# A minibinder against an ABC-type quaternary amine transporter

A tyrosine projects from a helix of the target, an ABC-type quaternary amine transporter from Halobacteroidaceae, offering a binder both an aromatic face and a hydroxyl. Every structure and outcome here comes from prediction rather than measurement.

Target sequence: MLKVDVYKRLGDFELDIEFELDNEILVLFGPSGCGKSTTLELIAGLKVPDRGEISNQKITFFHKIKKDVKENLPINRRKIGYVFQDYSLFPHMTAFENIAYGIQESTYSKREIVDKVNKLLVELRLKGLADHYPGELSGGQKQRVAIARALVVEPDILLLDEPFSALDTLVREKLRQDLLRVHAEFKIPIIYVTHNLTDVFELADKVAVYNEGKIEQFGSKELVFYQPQTRNVARFVESKNIFDMSVVTKNDSEIVLSNEEFSIVIHDDNSLEVEEEVIITIRPEFIQIISNDLERRDENSYSGEIIRILNKGSVVRLFIKVFSKKGFDFIVDLAYDSNFKLAVGDNIDVYLPANKIHIISKN

Starting 70-residue binder: SIRRRFKRIIEELLEVLESDPEEFDNFKEIISKVIDKDDPFYNVFLDLPFNFSPKQIEKLLKDLLNKLDR

Predicted structure:
Amino acid sequence: MLKVDVYKRLGDFELDIEFELDNEILVLFGPSGCGKSTTLELIAGLKVPDRGEISNQKITFFHKIKKDVKENLPINRRKIGYVFQDYSLFPHMTAFENIAYGIQESTYSKREIVDKVNKLLVELRLKGLADHYPGELSGGQKQRVAIARALVVEPDILLLDEPFSALDTLVREKLRQDLLRVHAEFKIPIIYVTHNLTDVFELADKVAVYNEGKIEQFGSKELVFYQPQTRNVARFVESKNIFDMSVVTKNDSEIVLSNEEFSIVIHDDNSLEVEEEVIITIRPEFIQIISNDLERRDENSYSGEIIRILNKGSVVRLFIKVFSKKGFDFIVDLAYDSNFKLAVGDNIDVYLPANKIHIISKN
Amino acid sequence: SIRRRFKRIIEELLEVLESDPEEFDNFKEIISKVIDKDDPFYNVFLDLPFNFSPKQIEKLLKDLLNKLDR
Repeated sequence: MLKVDVYKRLGDFELDIEFELDNEILVLFGPSGCGKSTTLELIAGLKVPDRGEISNQKITFFHKIKKDVKENLPINRRKIGYVFQDYSLFPHMTAFENIAYGIQESTYSKREIVDKVNKLLVELRLKGLADHYPGELSGGQKQRVAIARALVVEPDILLLDEPFSALDTLVREKLRQDLLRVHAEFKIPIIYVTHNLTDVFELADKVAVYNEGKIEQFGSKELVFYQPQTRNVARFVESKNIFDMSVVTKNDSEIVLSNEEFSIVIHDDNSLEVEEEVIITIRPEFIQIISNDLERRDENSYSGEIIRILNKGSVVRLFIKVFSKKGFDFIVDLAYDSNFKLAVGDNIDVYLPANKIHIISKN
Repeated sequence: SIRRRFKRIIEELLEVLESDPEEFDNFKEIISKVIDKDDPFYNVFLDLPFNFSPKQIEKLLKDLLNKLDR
């Protein structure tokens, strides 16, 4: 169990975060400059927190109360593997030599070192590349050598800072699978920093959504994606239909929310009070296009005009104007279907299912 | 030219380490005095403290210089 509770002031920026992590993959997610990389640096000891505590079940890495430094373990004793955003290989060393670099010869025989390195070369799909120099390796191969180097010393924690950001989509997909396989074998905490939502879905057991030096939401990827707790989290996970609303009426089974432009009905939320202000959100893929079936149009159905179509390949994004004089009101994502003939200017009906509408408290 | 630059960086790092020994908490600052953050070698040297103490880093850099002298 890794425990992190740290505060650090960097000029006008304040980082104040707390989390716990078992042998699972934690993804730190959010925009650039929000404190994700700084969190890794504080855990590793590349920066010193102003106060707090970092520990696992074996050892305390850092502990400071006010000005009293009770522990500040040197970087090389924290047993941390660190993979930088720009992979860093020694250009005059082979892949083998780069991987073996951190192994203490006083601890292991030459044969033991060879065995450790060769095992990682196989596990990271680098067999046959041991004698190659970095200039002879692809970007994906260099990154796998960097990961092997971080792992060969058998760390207690693996930290990765946007490790795949410079690589093309197919290479990234393969490297994510390699990382999952390595995690299953080594059974250590992994902290993975990214601003890429695909990394969250493919890798995360837990997600910490960062904003302005704080964790705004911490939980499973499913909770973060479908139940964002703030407007910012909703934006970061691309729940793109976000509206400020007030509770207008409430009865036993139904709550009516309204703003200056439209009303919407929700069910099963007894915690809201009349006149309370809330934020609602619905994901673009949950909004439905209605042809001629009117049974579901008694609530949350609107007639609008397609003002923009964005073809994203397997998904087509529609921008629907209903009430707005100058823009659109709803974003709708549809699976691409060669039988669908939708054009800008077409009138369509959209339906927002009440059970797909998520409410965010303003408090 | 790459080899010559790599060697020069090692020499400058050793000079800083010898004049300001044992500030392990400030190793990133030491690297930043010698290597620009945008330099491709920046992260190469920033990796050293994860496996080595400051004394071991000094010894390692001296050993690297010997290898680079052919």

## Helix 3 and its flanks

The binder's third helix supplies most of the starting interface, with its F50 nestled among target A44, L46, I75, Y82 and F84.

The first design combines F6Q, V44L, F50L and F52Y, and is predicted to destabilize the complex. Originally, binder F6 and V44 share target F90, while binder F52 covers target Y101 and G102. The variant cannot be placed reliably, so the cause stays open.

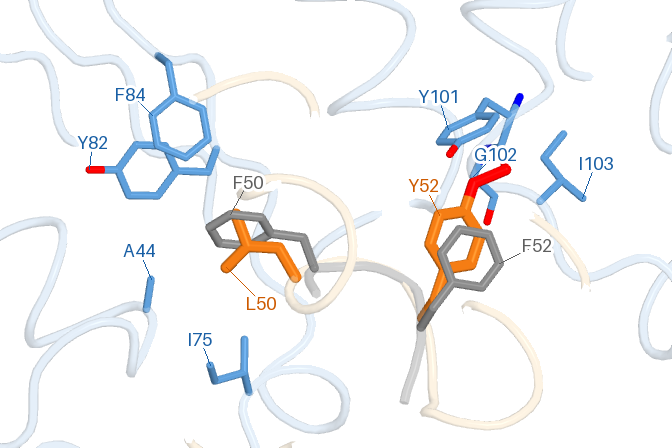
F50L and F52Y near target I75, Y82, F84 and Y101, with old side chains gray, new ones orange and target residues blue. These views use one predicted model apiece and draw its polar contacts as dashes; the description keeps to bonds found in a majority of the models.

Pairing F6V with F50L leaves predicted binding about unchanged. Leucine keeps target I75, Y82 and F84, while valine trades target F90 and H92 for P91. Binder F45 and L64 now meet target F90, perhaps compensating for the smaller side chains. The start remains the running best.

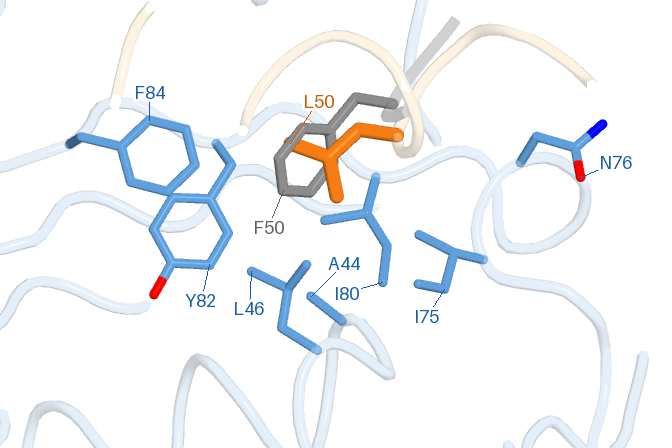
F50L among target A44, L46, I75, Y82 and F84.

F50H with F52W is expected to hurt badly. No dependable model emerges, but polar histidine may suit the greasy pocket around binder position 50 poorly, or tryptophan may crowd target Y101 and G102.

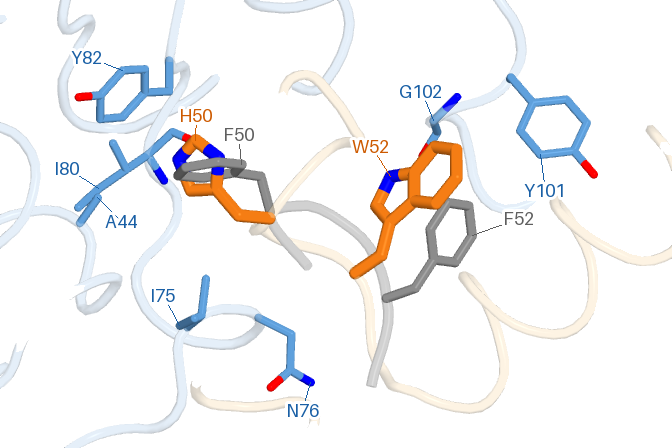
F50H and F52W near target I75, Y82, Y101 and G102.

For L48S and F52L, the predicted effect is negative. Both original side chains lean on target Y101, so shrinking them plausibly uncovers its ring, although the new geometry is uncertain.

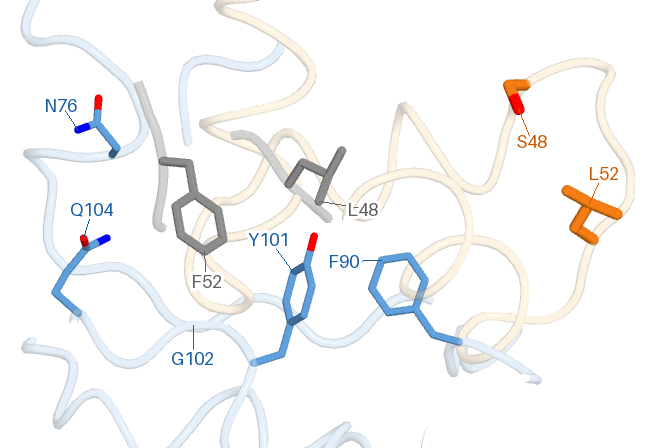
L48S and F52L, laid onto the earlier design's pose, near target F90, Y101 and G102.

Swapping in L46D and N51K is predicted to diminish binding. Binder L46 normally rests on target L46 and F84, and binder N51 lies against target G102, its backbone bonding to target Q104. Either new charge could be costly to bury, but there is no trustworthy placement to check.

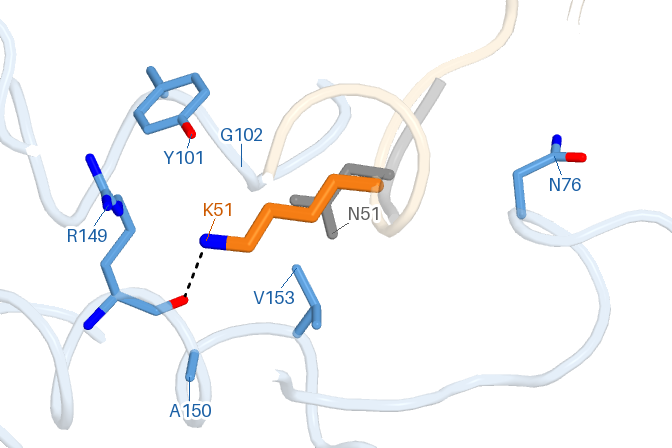
N51K near target G102, R149 and V153.

A design carrying D25G, N43K, F52Y and L64T underperforms in silico. Binder D25 and L64 have little contact to lose, whereas N43 touches target F84 and hydrogen-bonds to the target's D86 backbone. Disturbing that, or adding a hydroxyl beside target Y101, might matter; the variant's position is unresolved.

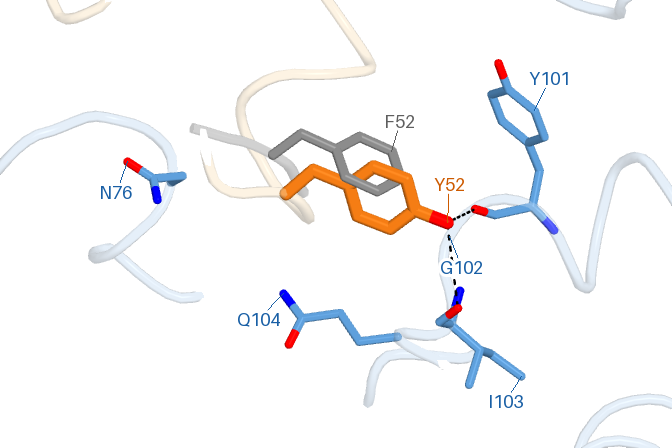
F52Y beside target Y101, G102 and Q104.

Together, F6K and L46N are predicted to destabilize the complex severely. Polar groups replace hydrophobic cover on two target patches, F90/H92 and L46/F84. Weakening both at once is a reasonable explanation, though no convincing arrangement confirms it.

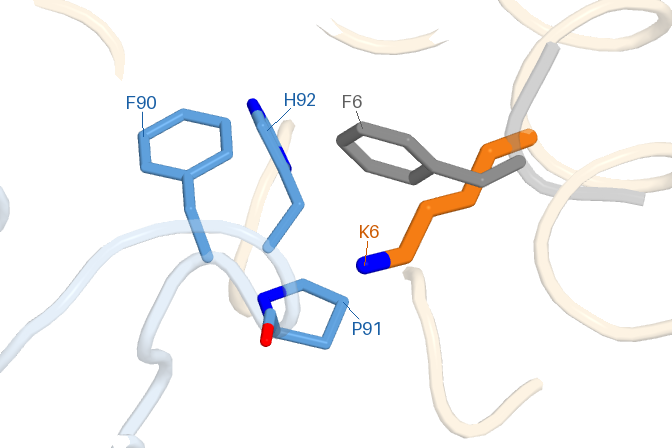
F6K, laid onto the earlier design's pose, beside target F90, P91 and H92.

## The end of helix 3 and nearby charges

P49S with D63K is predicted to boost binding greatly. Serine preserves proline's contact with target I75 and its backbone hydrogen bond to target N76, while the lysine only grazes target E105. Binder L48 gains target F90, and binder K28 exchanges its salt bridge to target E41 for a bond to the target's L46 backbone. A freer backbone or a better charge match may contribute, but the contacts hardly explain so large a gain. This becomes the running best.

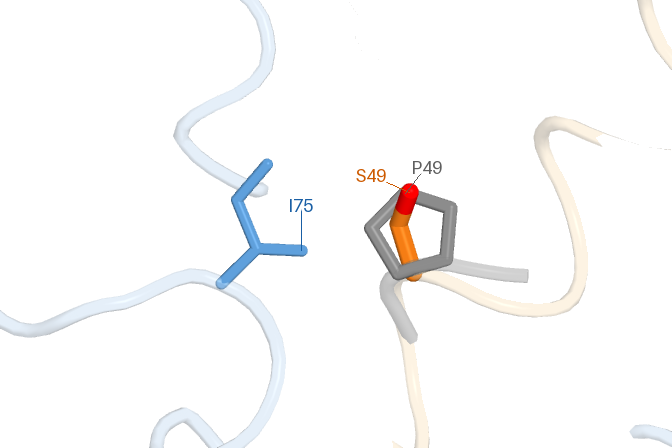
P49S beside target I75.

Adding R8E, K28S, D47H and F52M is predicted to stabilize the complex further. Histidine gives up the salt bridge to target R149 but stays against it, keeps a hydrogen bond to target Y101, and reaches target F84 and the Y82 backbone. Serine removes a positive charge near target K47, plausibly easing repulsion. Methionine still covers target Y101, and binder E8 makes no lasting contact. All four swaps are carried forward, their shares unknown.

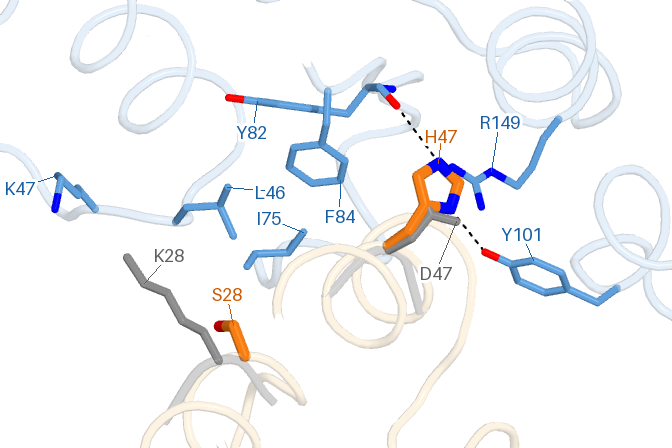
D47H and K28S with target K47, Y82, F84, Y101 and R149.

The predicted effect of L48V and N51Q is neutral. Valine retains leucine's contacts with target F90 and Y101, and the longer glutamine adds target G102 and a bond to the target's R149 backbone. These additions bring no evident advantage, and neither swap is kept.

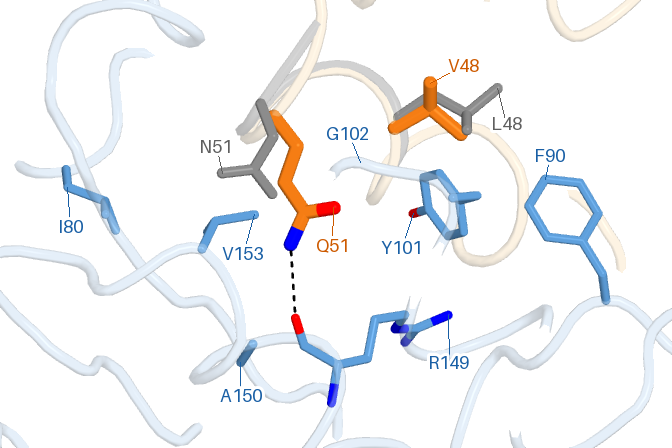
L48V and N51Q near target F90, Y101, R149 and V153.

## The loop at binder position 26 and the aromatic patches

N26A, F41M, S49E and L68I together are expected to hurt. Alanine loses the hydrogen bond to the target's I75 backbone, and binder E49 loses the backbone bond to target N76. Methionine only brushes target P91, while isoleucine keeps target H92. The lost bonds are plausible culprits.

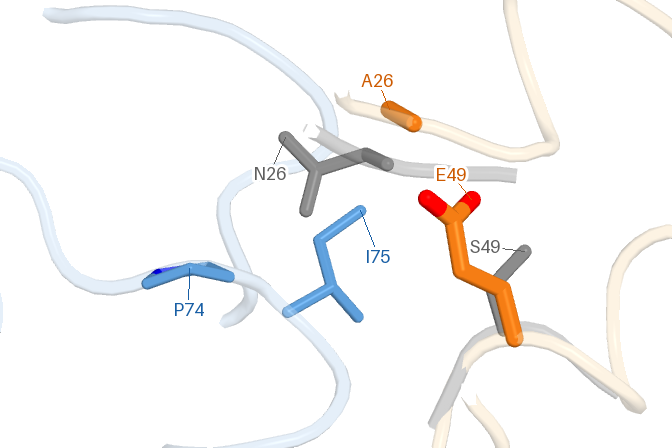
S49E and N26A near target P74 and I75.

With N26F and N43M, the design underperforms badly in silico. Methionine stays on target F84, but phenylalanine cannot reproduce asparagine's bond to the target's I75 backbone and scarcely reaches that surface. This again suggests a role for binder N26, without isolating it.

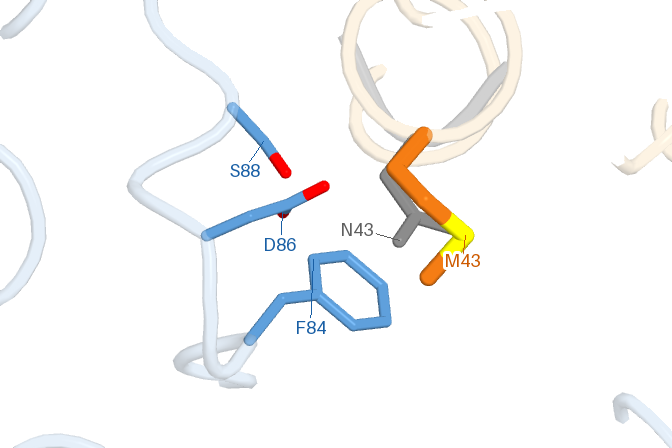
N43M near target F84, D86 and S88.

L46F and L48M are predicted to diminish binding. Phenylalanine still meets target L46 and F84, and methionine still meets target F90 and Y101, with a new backbone bond to the latter. The contacts do not account for the decline.

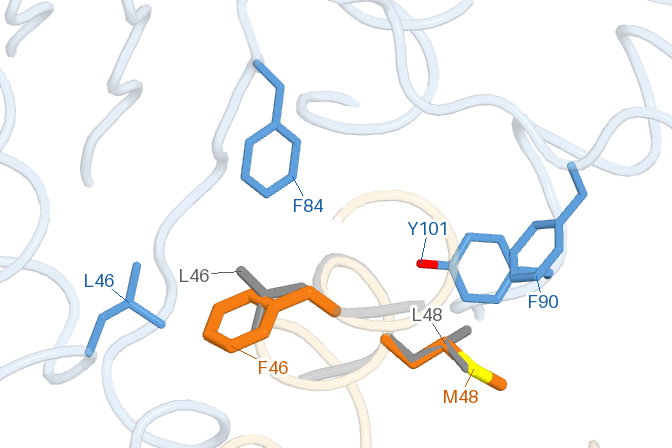
L46F and L48M against target L46, F84, F90 and Y101.

For K37W, F45S, K67R and L68F, the predicted effect is strongly negative. Arginine retains the salt bridge to target E97, the new phenylalanine stays on target H92, and tryptophan removes a like charge near target K47. The visible loss is binder F45's ring against target F90, which may outweigh the rest.

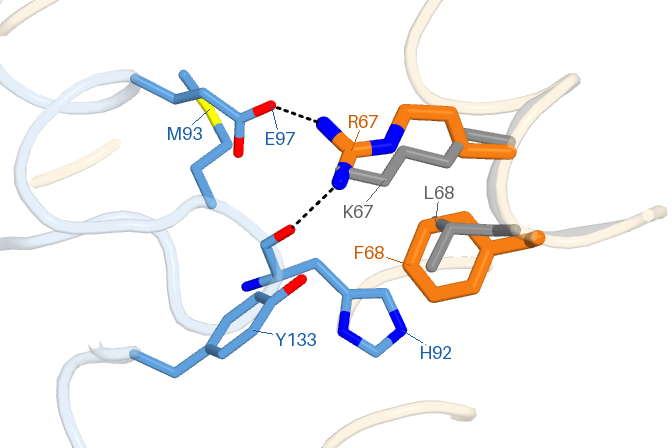
K67R and L68F near target H92, M93 and E97.

Combining D25Q, F45W, L46D and S53G is expected neither to help nor to hurt. Glutamine gains target P74 and a bond to the target's N72 backbone, tryptophan maintains cover on target F90, and glycine stays peripheral. Aspartate largely abandons target L46 and F84, so that contact seems dispensable or compensated here. The running best stands.

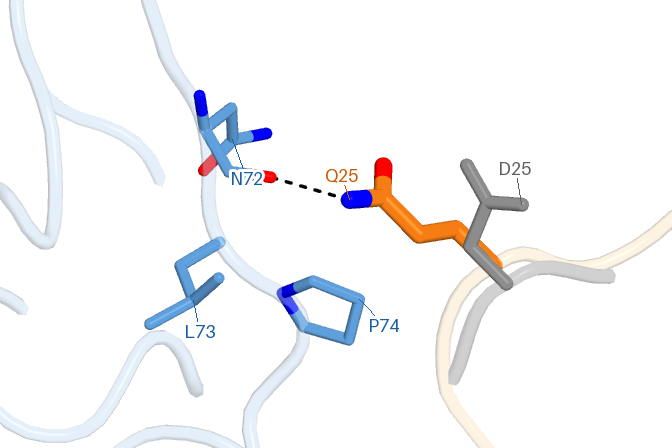
D25Q beside target N72, L73 and P74.

## Around target F90 and Y101

V44P with L64D outperforms the running best in silico. Proline occupies valine's place on target S88, L89 and F90. Aspartate leaves target F90 and M93 to hydrogen-bond with target Y101, whose hydroxyl is a natural partner for a carboxylate. Binder I2 gains target P91 and H92, and binder F6 gains target M93, although binder H47 loses its hydrogen bonds. Both swaps are kept.

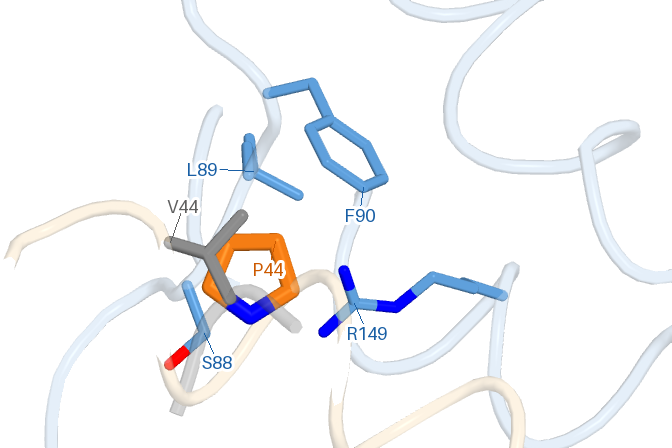
V44P against target S88, L89 and F90.

F6Y, D25A, L61V and D64A are predicted to destabilize the complex. Tyrosine keeps phenylalanine's contacts and bonds to target Y101, but binder A64 and V61 no longer reach that residue. Binder position 25 remains marginal. The result fits a useful role for binder D64 without proving it, and the swaps are dropped.

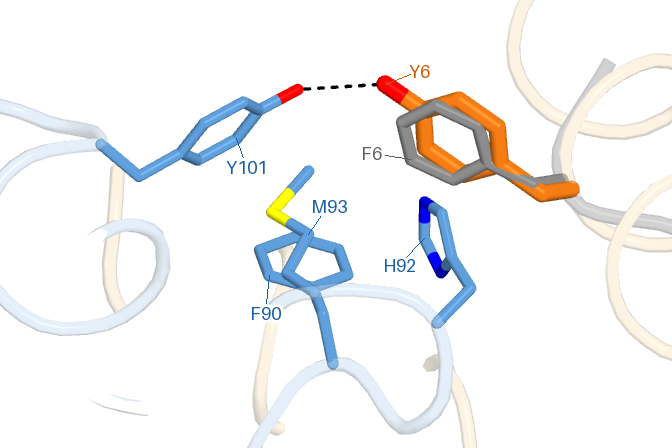
F6Y among target F90, H92, M93 and Y101.

## The whole interface

The best design overall carries R8E, K28S, V44P, D47H, P49S, F52M, D63K and L64D, and is predicted to bind far better than the start.

Final sequence: SIRRRFKEIIEELLEVLESDPEEFDNFSEIISKVIDKDDPFYNPFLHLSFNMSPKQIEKLLKKDLNKLDR

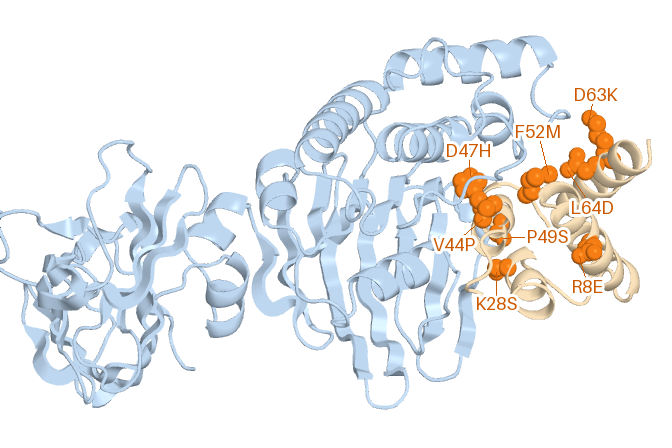
The final complex, with the target pale blue, the binder pale orange and side chains that differ from the start as orange spheres.

The predictions favor hydrophobic cover on two target patches. Binder position 50 fills the pocket lined by target I75, Y82 and F84 with phenylalanine, though leucine appears tolerated. Binder I2, F6, F41, P44 and an aromatic at 45 cover the target loop around F90.

Around target Y101, they favor a nonpolar binder residue at 48 and a hydrogen-bond acceptor at 64, with methionine nearby at 52. At the edges, binder N26 and the backbone of S49 bond to the target's backbone at I75 and N76, binder H47 lies against target R149, and binder K63 pairs with target E105.

The predictions argue against losing those backbone bonds, putting lysine or glutamine at binder position 6, serine at 45 or 48, or histidine at 50. Extra contacts alone are no assurance of a better outcome. Because every design changes several residues, each of these preferences remains an inference.